Scientist: The target is a MYND-type domain-containing protein from Aspergillus, possibly just one domain of it: MLRHEVLPYIRQKLDTDGLGEQMLAACRAKEGDKELFDPPKYTTILMGALIMRAGGQISPASLEHLRALVSQVTCNVRYVLPLADEAFRSPGRAQFLAALYHYQAGVPRSFEVTSCFHCGQIESDVGHALRRCGRCKEAWYCDKDCQRGHWRDHKHSCVPMDERRMLNV

The starting design is a 73-residue minibinder: SEREEEIVEVALAFIRLLAPELGIDLDDDDDDDDDGRARFLRRVERKARRAVRRGKIRPSDYRIFQALMSLIR

Predicted structure:
């Protein structure tokens, strides 16, 4: 089965007799275990993202729970900042929140397409192509306002491509 | 039960969808026998753990497979 054919198949299964809600509930049932890594709460977020990726139904109560979880998920402080913007191959906190905001059941949400480094939105959310940072060409933004708003975080890693190649030798 | 089998089927489909996106090459040969699921899951875990050790995926990417495998086991 081709990859694009797999998502509609998964959605049909998730939407039959509340299977998606049951899978979310299974993850939620484990959230009471405290771990330094927060794997139980992060597991629920991952399941929510997978259901959104398939376009499956998510109840309003489950959506509310997912929104509340984002602020509760932390990473081990020895490794990285909590919920770094690299989850799901760099969907991050901003990308997950944008997905929750725009989500419509039956409309699969892609986490593979480029998202804005500031607000997490994708081209289909904003109605136009994202813009690259002209200096490093490795960051993407909805517009100049998002680029400007992200500059405090981006400036430490914004290296022109020519200088970056020399620095990486 | 029939319901448990549906959860497993969906979880397996997600694993097969995500592995190539993360650069993990899964072999389908082990899906053909009575114990193929258990061997498949051990292969997924082995390859995902190796990918983390080699820096090809992050520990957070590996947790996606742990979450899905926990629904199957």
């Amino acid at each position: 089965m081709l990859r694009h054919e797999v998502l509609p198949y998964i959605r049909q299964k998730l939407d039959t007799d509340g299977l998606g809600e049951q899978m979310l509930a299974a993850c939620r049932a484990k959230e009471g275990d405290k771990e330094l890594f927060d794997p139980p709460k992060y597991t629920t977020i991952l399941m929510g993202a997978l259901i959104m990726r398939a376009g499956g139904q998510i109840s309003p109560a489950s959506l509310e729970h997912l929104r509340a979880l984002v602020s509760q998920v932390t990473c081990n402080v020895r490794y990285v900042l909590p919920l770094a913007d690299e989850a799901f191959r760099s969907p991050g906190r901003a990308q997950f929140l944008a997905a929750l905001y725009h989500y419509q059941a039956g409309v699969p949400r892609s986490f593979e397409v480029t998202s804005c480094f500031h607000c997490g939105q994708i081209e289909s959310d904003v109605g136009h192509a994202l813009r690259r940072c002209g200096r490093c060409k490795e960051a993407w933004y909805c517009d100049k306002d998002c680029q400007r708003g992200h500059w405090r975080d981006h400036k430490h890693s914004c290296v022109p491509m020519d200088e970056r190649r020399m620095l990486n030798v | 039960s029939e319901r448990e089998e549906e959860i497993v089927e969906v979880a397996l489909a997600f694993i097969r969808l995500l592995a190539p996106e993360l650069g993990i090459d899964l072999d389908d040969d082990d899906d053909d026998d009575d114990d193929g699921r258990a061997r498949f899951l051990r292969r997924v875990e082995r390859k995902a753990r190796r990918a983390v050790r080699r820096g090809k995926i992050r520990p957070s990417d590996y947790r996606i497979f742990q979450a899905l495998m926990s629904l199957i086991r």

Where do they meet?

Colleague: On a mostly helical site. The binder's first and third helices cover hydrophobic target residues, including Ile10, Leu19, Met23, Leu46 and Leu50, with charged ones such as Lys13 and Arg53 nearby. All structures and outcomes here are computed, with each effect coming from a comparison of predicted interfaces and none from measurement.

Scientist: The first step is F14M, in the binder's first helix. How does it fare?

Colleague: It is predicted to be very harmful. Phe14 rests against the target's Ile10 and Leu50, whereas the methionine version has no reliable placement. A flexible chain may be a poor substitute for the flat ring.

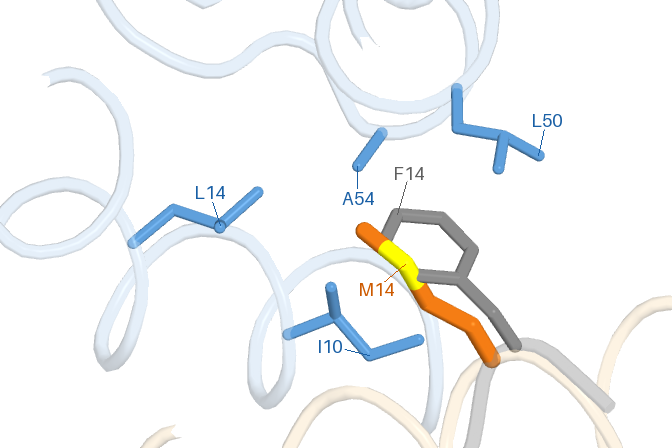
F14M near the target's Ile10, Leu14, Leu50 and Ala54, with the old side chain gray, the new one orange and target residues blue. Here and below, any dashes link polar atoms that lie close in one sampled model; the text counts only contacts that most of the models share.

Scientist: What about I64F, in the third helix?

Colleague: That scores below the starting design, which remains the incumbent, our best so far. Ile64 contacts the target's Leu46. With phenylalanine the binder's position is uncertain, so the contacts offer no explanation.

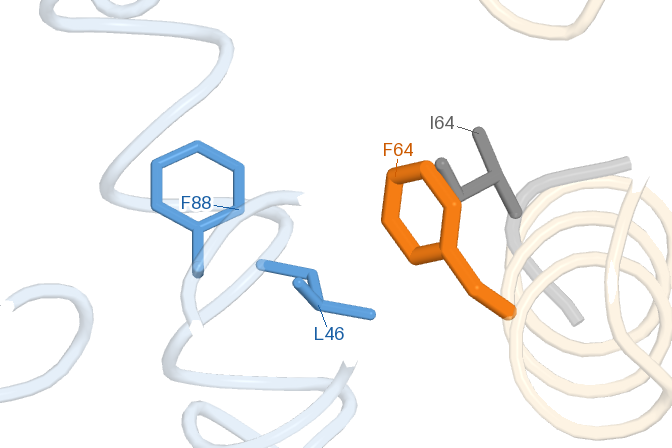
I64F beside the target's Leu46 and Phe88.

Scientist: And R63H, next door?

Colleague: The predicted effect is positive, and the change is kept. Arg63 lies against the target's Phe37, while His63 meets its Tyr42, perhaps a good partner for a compact ring. Elsewhere, the binder's Phe14 gains contact with the target's Ala54, and the binder's Arg58 loses its salt bridge to the target's Glu86.

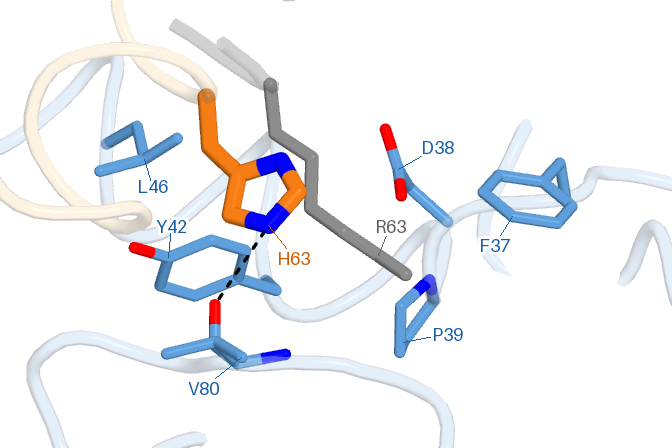
R63H among target residues including Phe37, Tyr42 and Leu46.

Scientist: With His63 in place, what does L17I do in the first helix?

Colleague: It is expected to hurt badly. Both side chains touch the target's Val6, but the binder shifts, and its His63 leaves the target's Tyr42. Isoleucine branches close to the backbone, which may fit this helical position poorly.

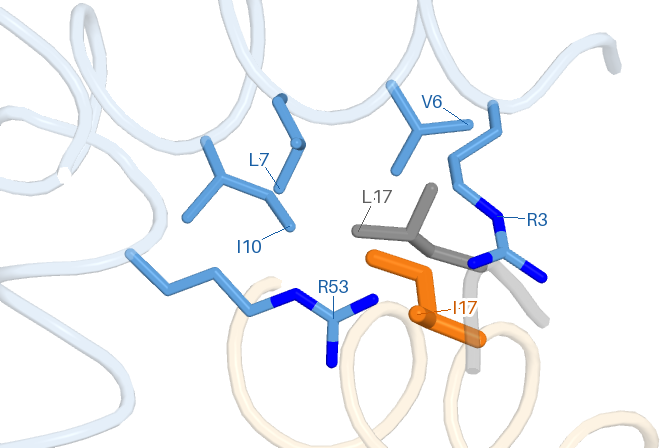
L17I near the target's Val6, Leu7 and Ile10.

Scientist: How about L71F, near the end of the third helix?

Colleague: The modelled interaction gets stronger, making this the new incumbent. Leu71 reaches only the target's Met47; Phe71 also meets its Met23, Ala26 and Cys27. The broader ring probably fills a hydrophobic patch that leucine leaves partly open.

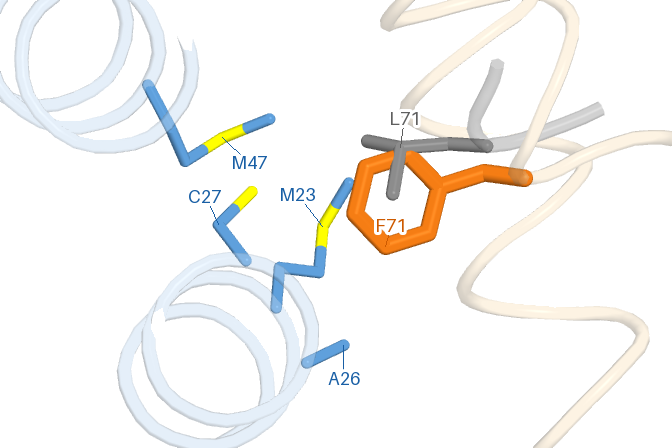
L71F with the target's Met23, Ala26, Cys27 and Met47.

Scientist: One turn back along that helix, what comes of A67V?

Colleague: It is predicted to be helpful, and joins His63 and Phe71 in the incumbent. Ala67 only grazes the target's Thr43, while valine sits against both Thr43 and Leu46. Its extra methyl groups plausibly close a small gap.

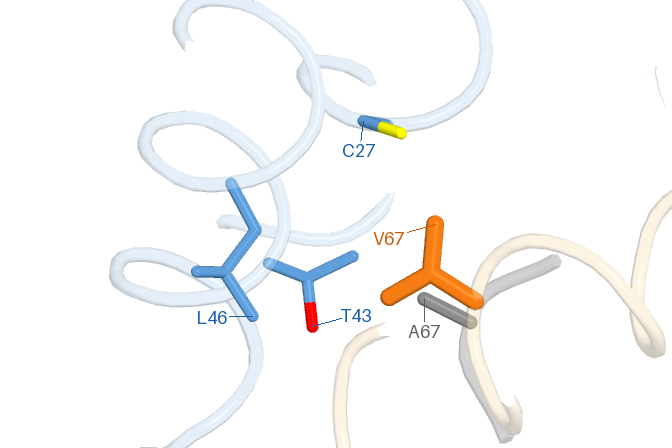
A67V beside the target's Cys27, Thr43 and Leu46.

Scientist: What happens with F14Y?

Colleague: It scores far below the incumbent. Phe14 now nestles among the target's Ile10, Leu14, Leu50 and Ala54. Of those, tyrosine keeps only Ile10, and it hydrogen-bonds to the target's Arg53 as the binder shifts. Taken with the methionine result, this suggests the pocket suits a wholly nonpolar ring.

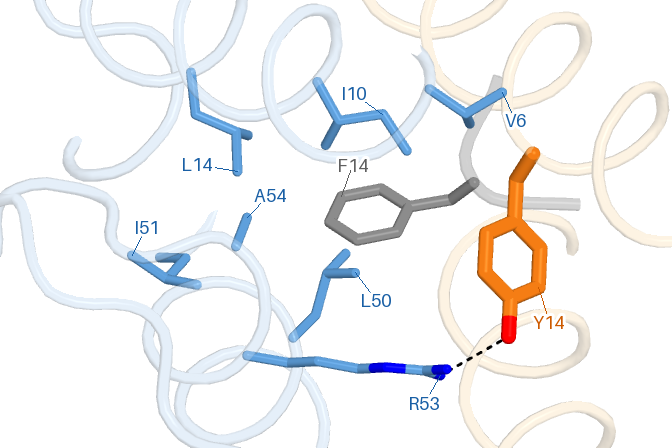
F14Y among target residues including Ile10, Leu50, Arg53 and Ala54.

Scientist: And A48I, in the second helix?

Colleague: It is predicted to be harmless, with no gain either, so alanine stays. Neither residue makes lasting contact with the target, which probably explains the indifference.

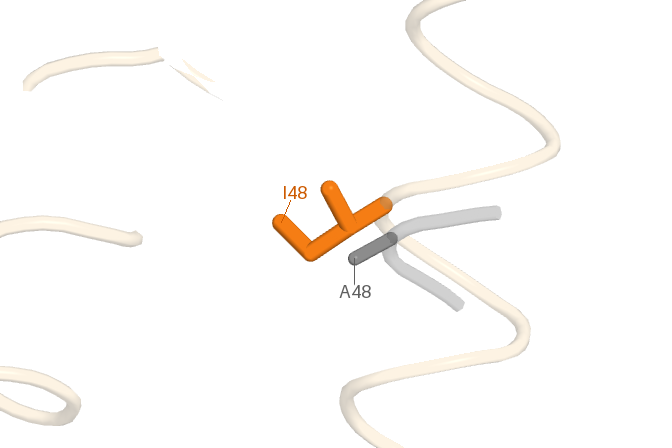
A48I, with no target residue close enough to be drawn.

Scientist: Back in the first helix, how does E6Y do?

Colleague: The predicted effect is strongly negative. Glu6 and Tyr6 both lean on the target's Leu19, so the contacts don't account for it. Losing a negative charge near the target's Lys13 could matter, but that is a guess.

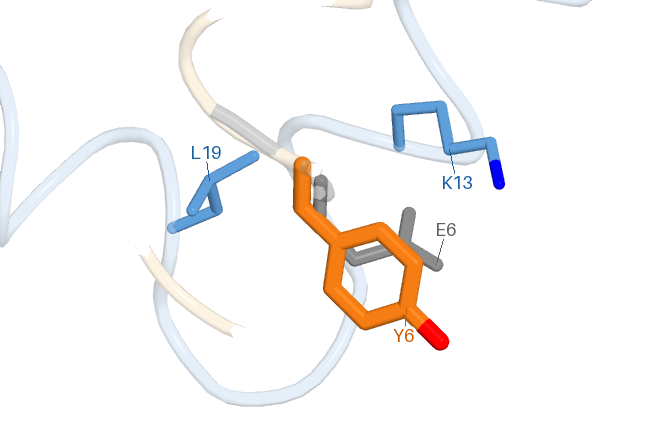
E6Y near the target's Lys13 and Leu19.

Scientist: What about E21H, at that helix's far end?

Colleague: The modelled interaction gets much weaker. The binder's Glu21 forms a salt bridge with the target's Arg53; histidine instead hydrogen-bonds to the target's Glu112. A mostly neutral ring apparently cannot replace the charge pairing.

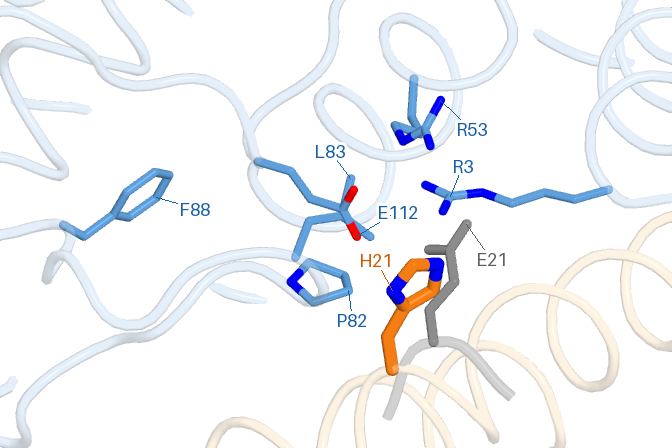
E21H among target residues including Arg3, Arg53 and Glu112.

Scientist: And R3N, near the binder's beginning?

Colleague: It scores level with the incumbent and is not adopted. The binder's Arg3 touches the target's Asp17 and hydrogen-bonds to its backbone. Asparagine gives that up but retains contact with the target's Leu19 and Gln22, including the hydrogen bond to Gln22, which may be enough.

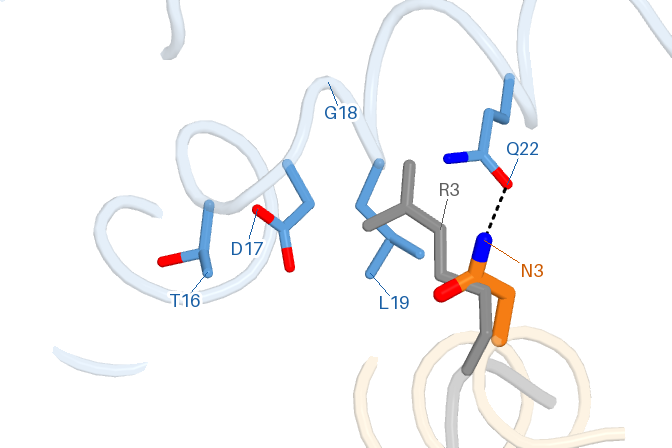
R3N beside the target's Asp17, Leu19 and Gln22.

Scientist: What is the effect of F71W?

Colleague: It is expected neither to help nor to hurt, so Phe71 remains. Tryptophan still covers the target's Met23, Ala26 and Met47, but misses Cys27, and a little packing is lost along the binder's first helix. The patch seems to accept either ring.

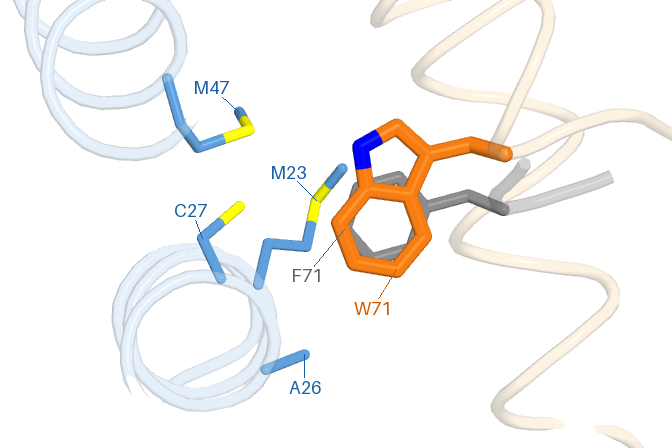
F71W with the target's Met23, Ala26, Cys27 and Met47.

Scientist: How does L18M compare, in the first helix?

Colleague: The modelled interaction is about as strong as before, and leucine stays. Leu18 just brushes the target's Leu50, while methionine settles against it, and the binder's His63 gains a hydrogen bond to the target's Asp38. Added contacts need not improve a prediction.

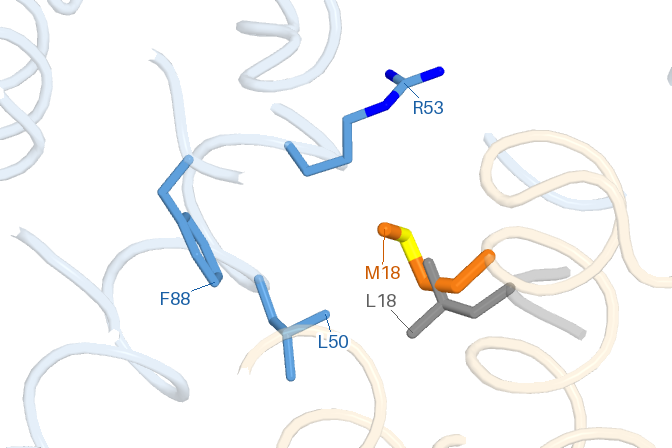
L18M near the target's Leu50, Arg53 and Phe88.

Scientist: And its neighbor, with L17M?

Colleague: The predicted effect is neutral, leaving the incumbent as it is. Leu17 now touches the target's Val6 and Ile10; methionine keeps both and adds its Leu7. Like leucine, it has no branch next to the backbone, consistent with branching being isoleucine's problem.

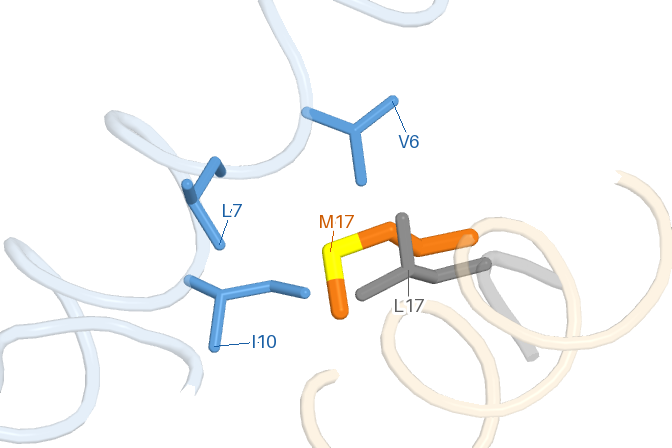
L17M beside the target's Val6, Leu7 and Ile10.

Scientist: What does I64W do?

Colleague: It scores about the same as the incumbent, so isoleucine stays. Ile64 lies on the target's Leu46 and Leu50, and tryptophan extends to its Ala49 too. Bulk alone is therefore unlikely to explain the phenylalanine result, though that step precedes the other changes to this helix.

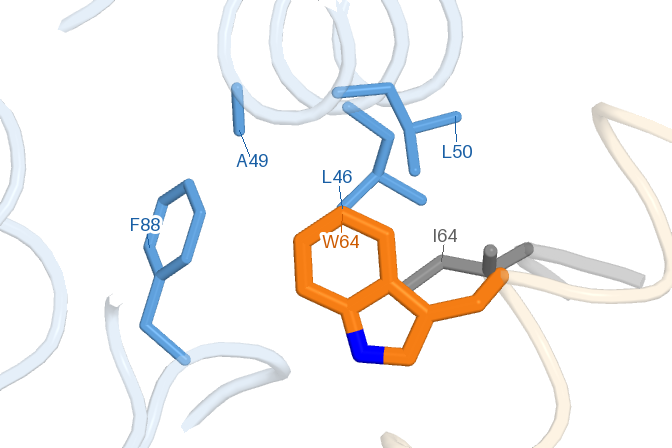
I64W with the target's Leu46, Ala49, Leu50 and Phe88.

Scientist: Which design comes out best overall?

Colleague: The one carrying R63H, A67V and L71F, which scores far above the start and has a confidently predicted interface: SEREEEIVEVALAFIRLLAPELGIDLDDDDDDDDDGRARFLRRVERKARRAVRRGKIRPSDYHIFQVLMSFIR

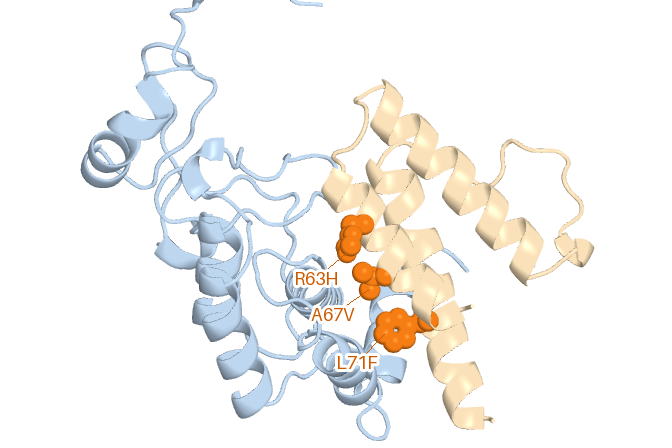
The final complex, with the target pale blue, the binder pale orange and side chains that differ from the start as orange spheres.

Scientist: So what does this target want from a binder?

Colleague: The predictions favor two helices with closely fitted hydrophobic faces. On the first, they favor Phe14 in the pocket around the target's Ile10 and Leu50, leucine or methionine at 17, and glutamates at 6 and 21, the latter paired with the target's Arg53. On the third, they favor His63 against the target's Tyr42, Val67 against its Thr43 and Leu46, and an aromatic ring at 71 over its Met23 and Met47. Isoleucine or tryptophan serves at binder position 64, and positions 3, 18 and 48 tolerate the changes tried. The predictions argue against methionine or tyrosine at 14, isoleucine at 17, tyrosine at 6, histidine at 21 and, at least in the starting design, phenylalanine at 64.